Client: How does a small protein grip a site where basic side chains crowd around a few exposed hydrophobic ones? My target is a ribbon-helix-helix domain-containing protein from Puniceispirillum, and my binder is a 90-residue minibinder.

The target sequence is: MIQKRQKRNVRLAHLRTTIVLEPYIWECISDIMQRESIDLDWFCQEIDKRRQFSSLASSMRIVTLFYFRLLAHSYENSMKKQKAGTPILSAPTTARNPVDHLKSDNLRSAFNRFARNEKRV

The starting binder is: DIVEKFLKKVKKLGKKKGYAAFYEEEYAEVKVYQEIKDDDDDDDEEDGYRVIVNVAYQDGRYIFRVASDDKDFKKDFKKELYKILDELEQ

Here is the predicted structure of the unmutated complex.
Amino acid sequence: MIQKRQKRNVRLAHLRTTIVLEPYIWECISDIMQRESIDLDWFCQEIDKRRQFSSLASSMRIVTLFYFRLLAHSYENSMKKQKAGTPILSAPTTARNPVDHLKSDNLRSAFNRFARNEKRV
Amino acid sequence: DIVEKFLKKVKKLGKKKGYAAFYEEEYAEVKVYQEIKDDDDDDDEEDGYRVIVNVAYQDGRYIFRVASDDKDFKKDFKKELYKILDELEQ
């Protein structure tokens, strides 16, 4: 079964554009937006800020993939620490980077990893 | 600030050449965008705009990157960047 790609209009800071993605990718993006309490325009603007020459659609697929991989690793590490009796919040909550807690660690890390990959030219 | 003045002039240069352009203050960066027309690709829709030029100030220097097969475009754009730098040093 071939899923038809879906078009959605988004507003970037300086222009309006259209993004075409697979329905299951849109579902994943909706999940991120709900988890992080963000909207589509904001999500796209943050990705557009960080991309170099990758298309916006490709960039959104990559960020979405990084996000859920990081979420899975975070959950896996939490389960291991609970089995070992180690608190899951030890030390990381004392980081001296207050801006980091404005967004979840997973979303921030996904954006940062995407940005690093974009600068590998 | 001289960096901000330069980057704003780079944005104007991109617009003068017929492209969309935006100065992102947070990253000290200008991106120039080309509209993607899908006249030849009716079967697959693409994003509306691609980035073709990126000019940024990072670690004390300007970085110029171009995603265009047109070597004359790259050379001409670079010439214009140096002209802008010379004007600002006056």

Consultant: Such a surface offers charges to pair, nonpolar patches to cover and backbone groups to hydrogen-bond. The structures and binding outcomes here are all computational estimates, and none has been measured.

Client: What happens with R65I?

Consultant: Binder Arg65, on the fourth strand, lies against target Phe53. The substitution is predicted to be deleterious, and no reliable pose emerges. Arginine's flat, charged tip may suit the aromatic ring better than a short, branched side chain does. The starting design remains the parent sequence.

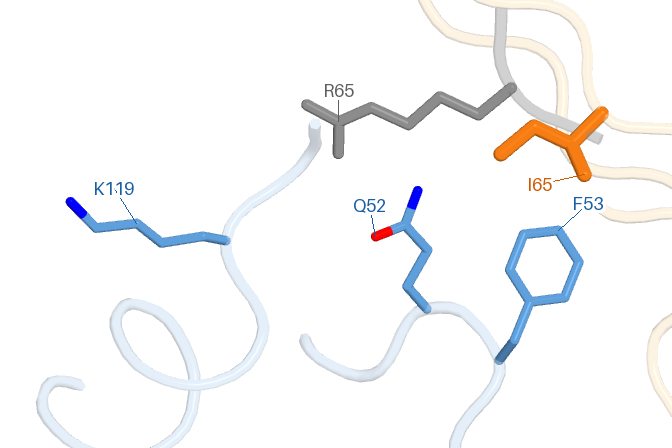
R65I is shown near target Gln52, Phe53 and Lys119, with the old side chain gray, the new one orange and target residues blue. Each close-up shows one of several predicted models, with close polar atoms joined by dashes; the discussion ignores those that don't recur across predictions.

Client: And E45D?

Consultant: Binder Glu45 sits in an acidic loop and only grazes target Arg5 and Val20. This variant is more likely to bind, by the model, and becomes the parent sequence. Asp45 keeps the charge and also brushes target Ser55 and Ala57, but such faint contacts do not explain the gain.

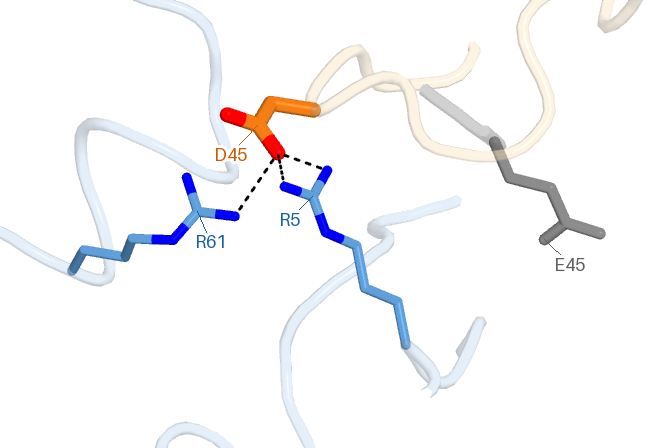
E45D is shown near target Arg5 and Arg61, with the old binder laid onto the new pose.

Client: What about D47L, in the same loop?

Consultant: Binder Asp47 rests on target Ser55 and Leu56 and hydrogen-bonds to the backbone of Leu56 and Ala57. The variant is predicted to bind worse and is dropped. Leu47 moves to target Lys7, Thr18 and Val20, while binder Gly48 loses its backbone bonds to target Thr17 and Thr18. Leucine's side chain cannot accept hydrogen bonds, which probably leaves the loop unanchored.

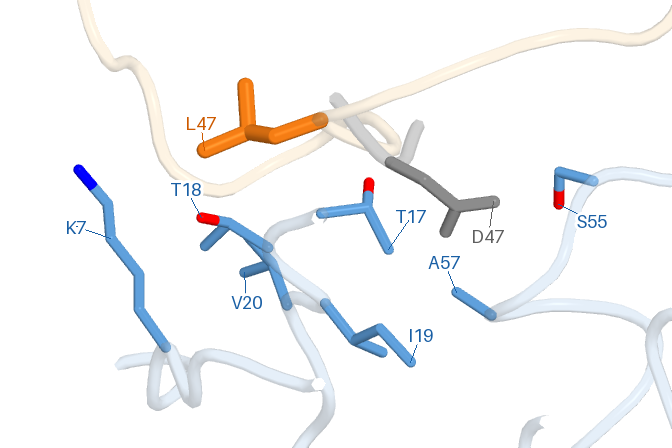
D47L is shown with target Lys7, Thr17, Thr18, Val20, Ser55 and Ala57.

Client: How does A20G/F22E/I52R fare?

Consultant: On the binder's first strand, Phe22 covers target Ala13 and His14, and Ala20 skims target Leu15. Binder Ile52 hardly reaches target Phe53. The set is predicted to be strongly deleterious and is discarded, with no dependable pose. Losing the aromatic ring is a plausible cause, but the three effects cannot be separated.

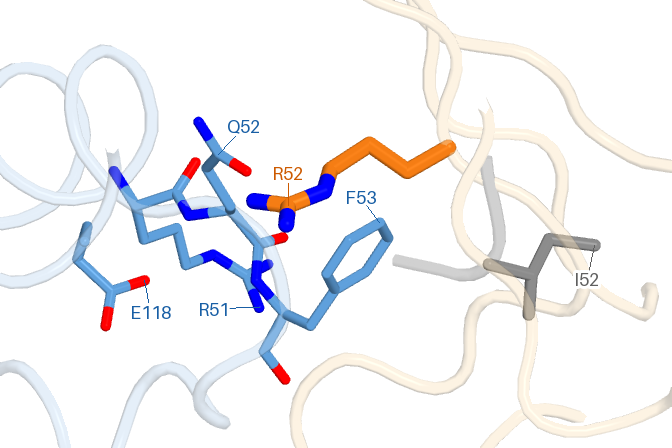
I52R is shown near target Arg51, Gln52 and Phe53, with the variant laid onto the earlier pose.

Client: And K31S/D44P/R65K?

Consultant: Binder Lys31, on the second strand, hydrogen-bonds to the backbone of target Asp48 and Lys49. Binder Asp44 grazes target Arg5, and binder Arg65 now bonds to target Gln52 while contacting Phe53. By the model, this variant is much less likely to bind, so the parent sequence stays. Its placement is uncertain. Serine may be too short, proline may constrain the loop, and lysine lacks arginine's flat tip, but none is tested alone.

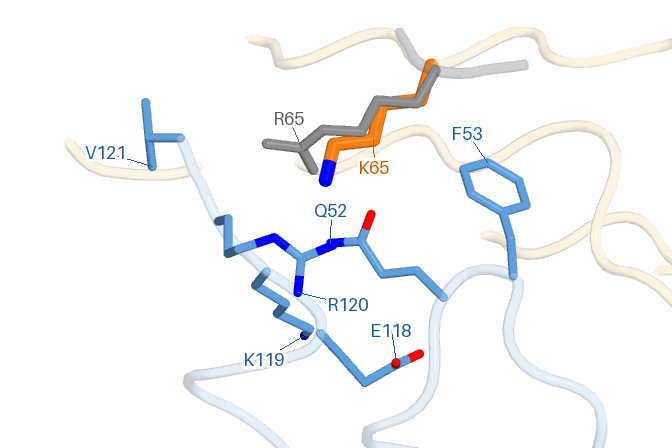
R65K is shown near target Gln52, Phe53 and Glu118, with the variant laid onto the earlier pose.

Client: What does E26S/V53L/R65I do?

Consultant: Binder Glu26, in a loop, forms a salt bridge with target Lys49. Binder Val53 is at the edge of target Phe53, and Arg65 has the contacts just described. Binding is predicted to be worse, and the set is left behind. Ser26 and Leu53 make only glancing contacts. Ile65 does meet target Phe53 here, so the missing salt bridge and Gln52 bond may be the cost.

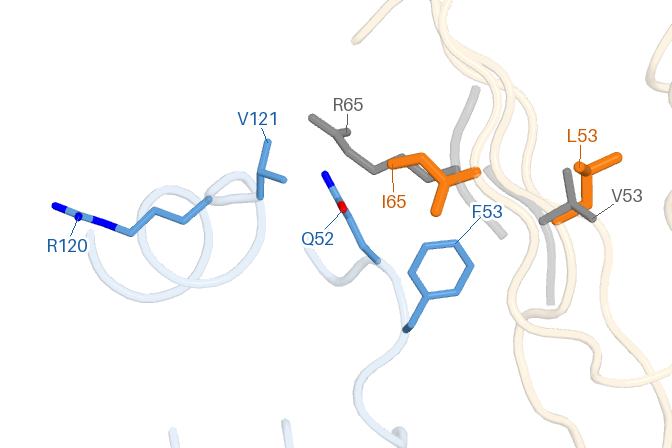
R65I and V53L are shown near target Gln52 and Phe53.

Client: What about L7F?

Consultant: Binder Leu7, in the first helix, has no lasting contact with the target. The substitution is predicted to be strongly deleterious and is not kept. Phe7 also stays clear of the target, though binder Asp47 leaves target Ser55 and binder Tyr27 gains target Arg50. These shifts hardly explain the loss; the larger ring may disturb the binder's own packing.

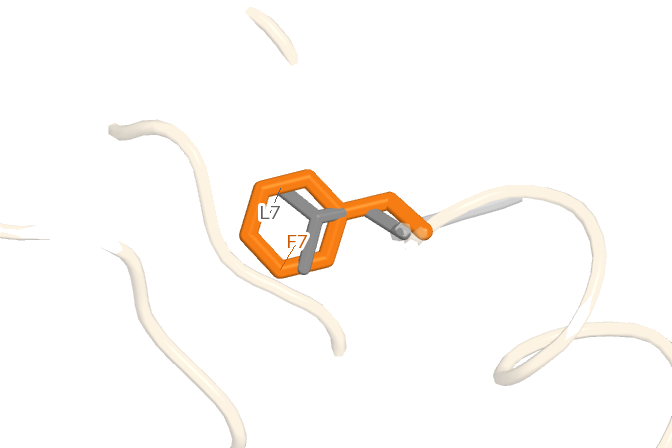
L7F is shown, with no target residue close enough to draw.

Client: And F22R?

Consultant: This replaces the binder ring lying over target Ala13 and His14. The variant is predicted to bind far worse and is set aside. No trustworthy pose is found, but a flexible, charged chain is probably a poor cover for that patch.

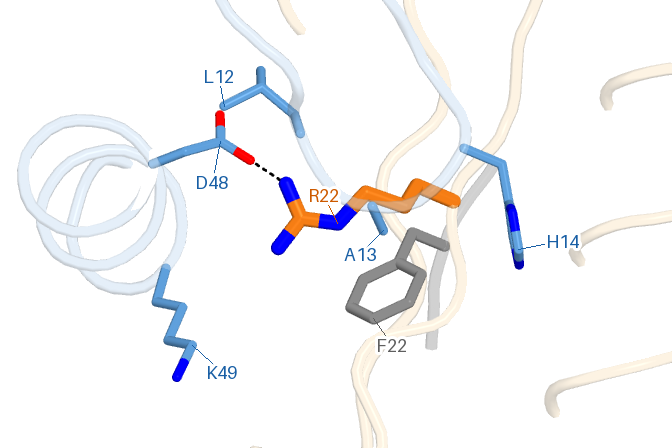
F22R is shown near target Ala13, His14, Asp48 and Lys49.

Client: How about Y33F?

Consultant: Binder Tyr33, on the second strand, sits against target Leu15 and Asp48 and hydrogen-bonds to Asp48. The model makes this variant much less likely to bind, and tyrosine stays. The pose is unresolved, but only the hydroxyl is removed, which suggests that its bond to the carboxylate matters.

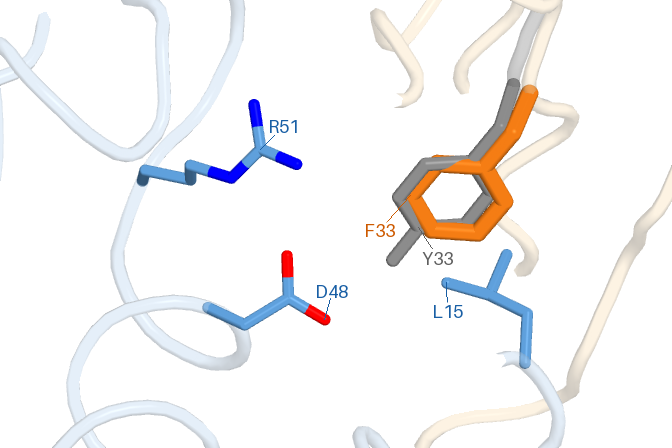
Y33F is shown near target Leu15, Asp48 and Arg51.

Client: And Y27L?

Consultant: Binder Tyr27, in a loop, leans on target Lys49. The substitution is predicted to be strongly deleterious, so the parent sequence is unchanged. There is no reliable pose to explain it. In this background, leucine may not make up for the ring's broad contact with the lysine.

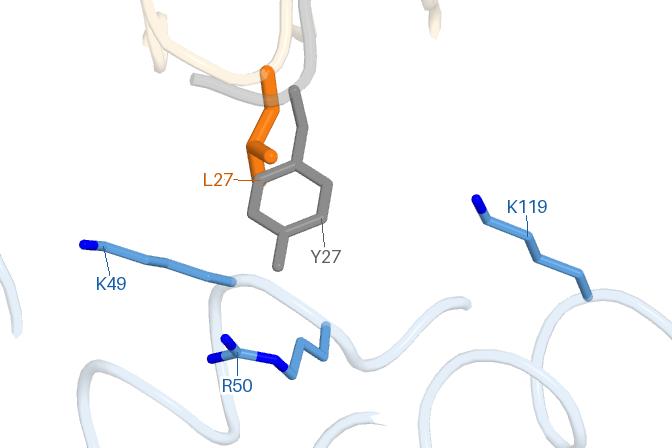
Y27L is shown near target Lys49, Arg50 and Lys119.

Client: What about Y27L/D47E/G48K?

Consultant: Besides Tyr27, this changes binder Asp47, which holds the backbone of target Leu56 and Ala57, and binder Gly48, whose backbone bonds to target Thr17 and Thr18. The combination is predicted to be beneficial and becomes the parent sequence.

Leu27 lies on target Lys49, and Glu47 preserves the aspartate's contacts. Binder Lys48 loses the Thr18 bond but keeps the one to Thr17 and adds side-chain contact there. Binder Asn54 gains a bond to target Gln52. Since Y27L alone fares badly, the other two substitutions probably compensate or change its setting, though neither can be credited separately.

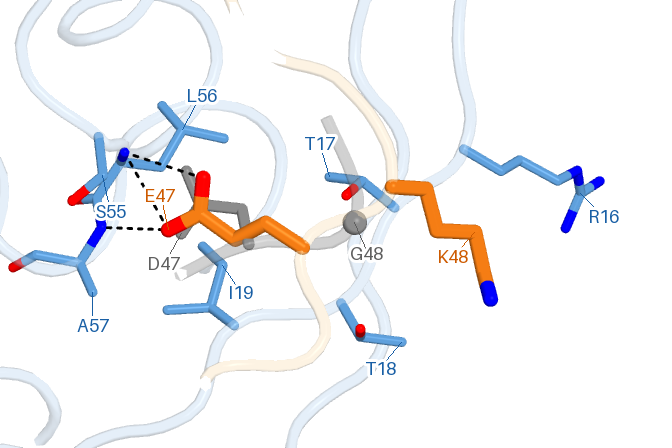
D47E and G48K are shown with target Thr17, Thr18, Ser55, Leu56 and Ala57.

Client: How does Y33L/E47M/Q58D do?

Consultant: Binder Tyr33 touches target His14 and Leu15 and bonds to Asp48. Binder Glu47 holds the backbone of target Leu56 and Ala57, and binder Gln58 just reaches target Lys119. Predicted binding is far worse, with no credible pose, and the set is dropped. Removing both the hydroxyl and the anchoring carboxylate is a likely reason, in line with Y33F and D47L.

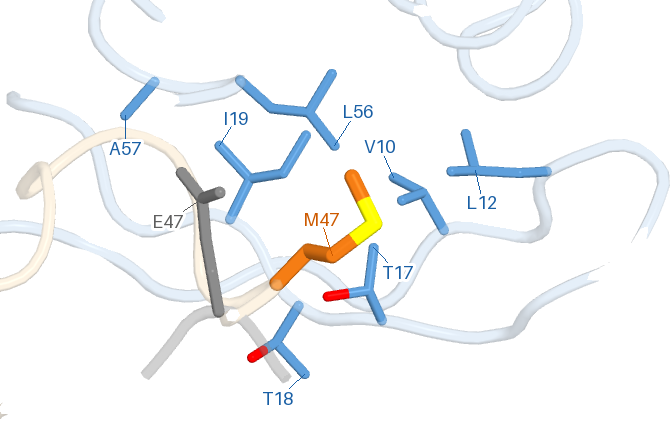
E47M is shown near target Thr17, Thr18, Leu56 and Ala57, with the variant laid onto the earlier pose.

Client: What does F22R do in this parent sequence?

Consultant: Binder Phe22 still covers target Ala13 and His14. The substitution is again predicted to be strongly deleterious and is rejected. This time Arg22 forms a salt bridge with target Asp48. Binder Glu47 pairs with target Arg51 but loses its bond to Ala57. The new charge pairs apparently cannot replace the lost contacts.

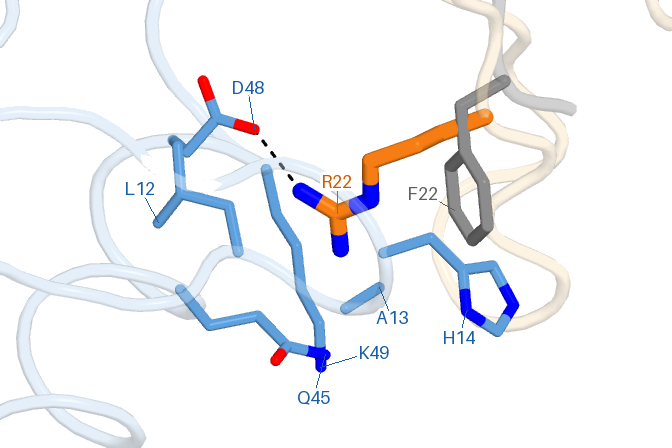
F22R is shown with target Ala13, His14, Gln45, Asp48 and Lys49.

Client: And E24I?

Consultant: Binder Glu24, on the first strand, lies against target Lys49 without forming a salt bridge. The variant is predicted to bind better and is the new parent sequence. Ile24 keeps that contact, binder Lys31 shifts its packing from target Arg51 to Lys49, and binder Asn54 adds a bond to the backbone of target Gln52. Isoleucine favors strands and probably suits lysine's hydrocarbon stem, while binder Glu26 already pairs with the charged tip.

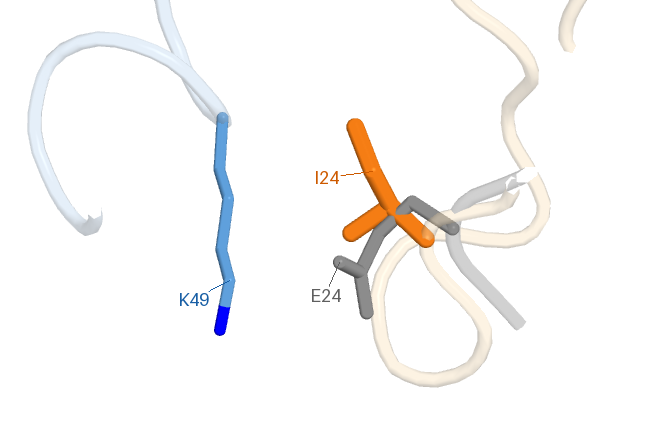
E24I is shown beside target Lys49.

Client: What about F22H/E26D/V66W?

Consultant: Binder Phe22 covers target Ala13 and His14. Binder Glu26 pairs with target Lys49, though near the like charge of target Glu46, and binder Val66 skims target Phe53. This variant is less likely to bind, by the model, and is not adopted. His22 retains only His14, Asp26 loses the salt bridge, and Trp66 adds little contact. Reduced coverage and shorter reach could both contribute.

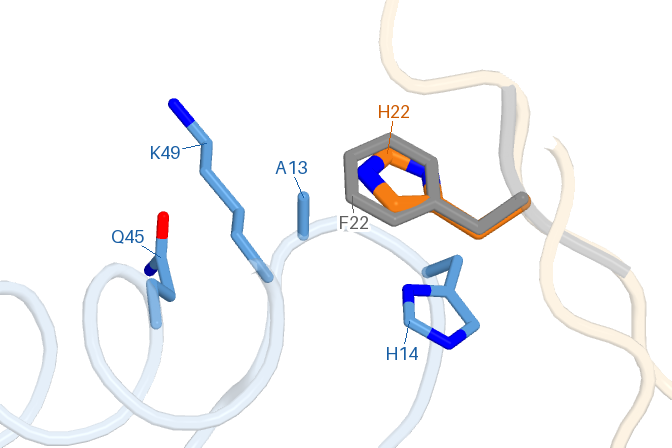
F22H is shown near target Ala13, His14, Gln45 and Lys49.

Client: And A21Y?

Consultant: Binder Ala21, on the first strand, makes only faint contact with target His14. The variant is predicted to bind far worse, so alanine stays. Tyr21 bonds to His14 through its backbone, while binder Glu47 gives up target Ala57 and pairs with Arg51. The added bulk may shift the binder, but the contacts do not clearly explain so large a loss.

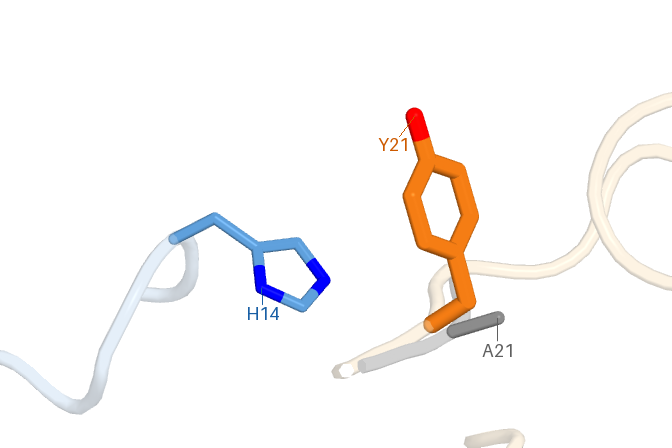
A21Y is shown beside target His14.

Client: How does A20P/Q58E/A67K fare?

Consultant: Binder Ala20 and Gln58 graze target Leu15 and Lys119, respectively, and binder Ala67 sits against target Phe53. The set is predicted to be strongly deleterious and is dropped, with no settled pose. Proline may disrupt the strand, or lysine may crowd the ring; the cause is not isolated.

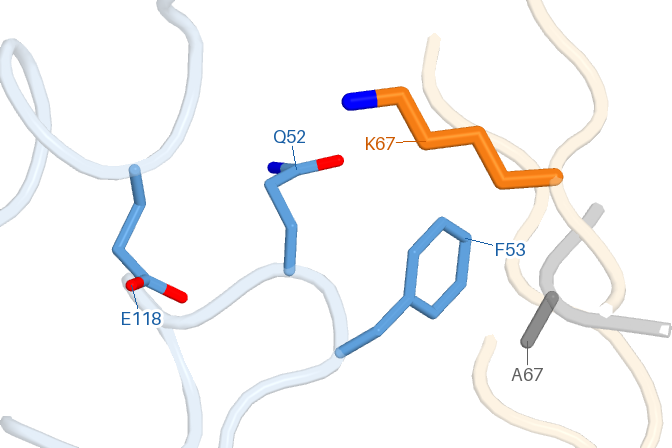
A67K is shown near target Gln52, Phe53 and Glu118, with the variant laid onto the earlier pose.

Client: Which design comes out best?

Consultant: The one carrying E24I/Y27L/E45D/D47E/G48K, which has a confidently modelled interface and is predicted to bind far better than the start.

Its sequence is: DIVEKFLKKVKKLGKKKGYAAFYIEELAEVKVYQEIKDDDDDDDDEEKYRVIVNVAYQDGRYIFRVASDDKDFKKDFKKELYKILDELEQ

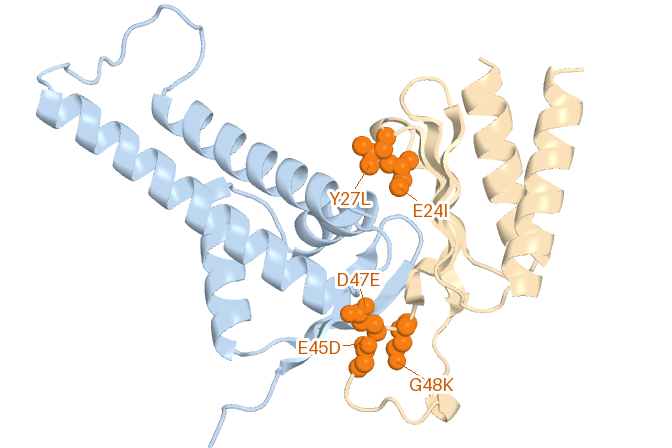
The whole final complex is shown, target pale blue and binder pale orange, with side chains that differ from the start as orange spheres.

Client: So what does this target want from a binder?

Consultant: The predictions favor side chains matched closely to each patch. Binder Phe22 covers target Ala13 and His14, and binder Tyr33 offers a hydroxyl to target Asp48. Target Lys49 suits nonpolar contact from binder Ile24 and a salt bridge from Glu26. Binder Lys31 joins that patch, as does Leu27, which is favored only in company with Glu47 and Lys48.

In the binder's acidic loop, the predictions favor aspartate at 45 and a carboxylate at 47 for the backbone of target Leu56 and Ala57. Binder Asp44 and Glu46 pair with target Arg5 and Lys7, although those pairs are not tested alone. Target Phe53 is covered by binder Val51, Ala67 and Arg65, where arginine is the preferred residue among those tried.

The predictions argue against charge at binder position 22, nonpolar replacements at 33 or 47, and bulky rings at 7 or 21, even when a new salt bridge or hydrogen bond appears.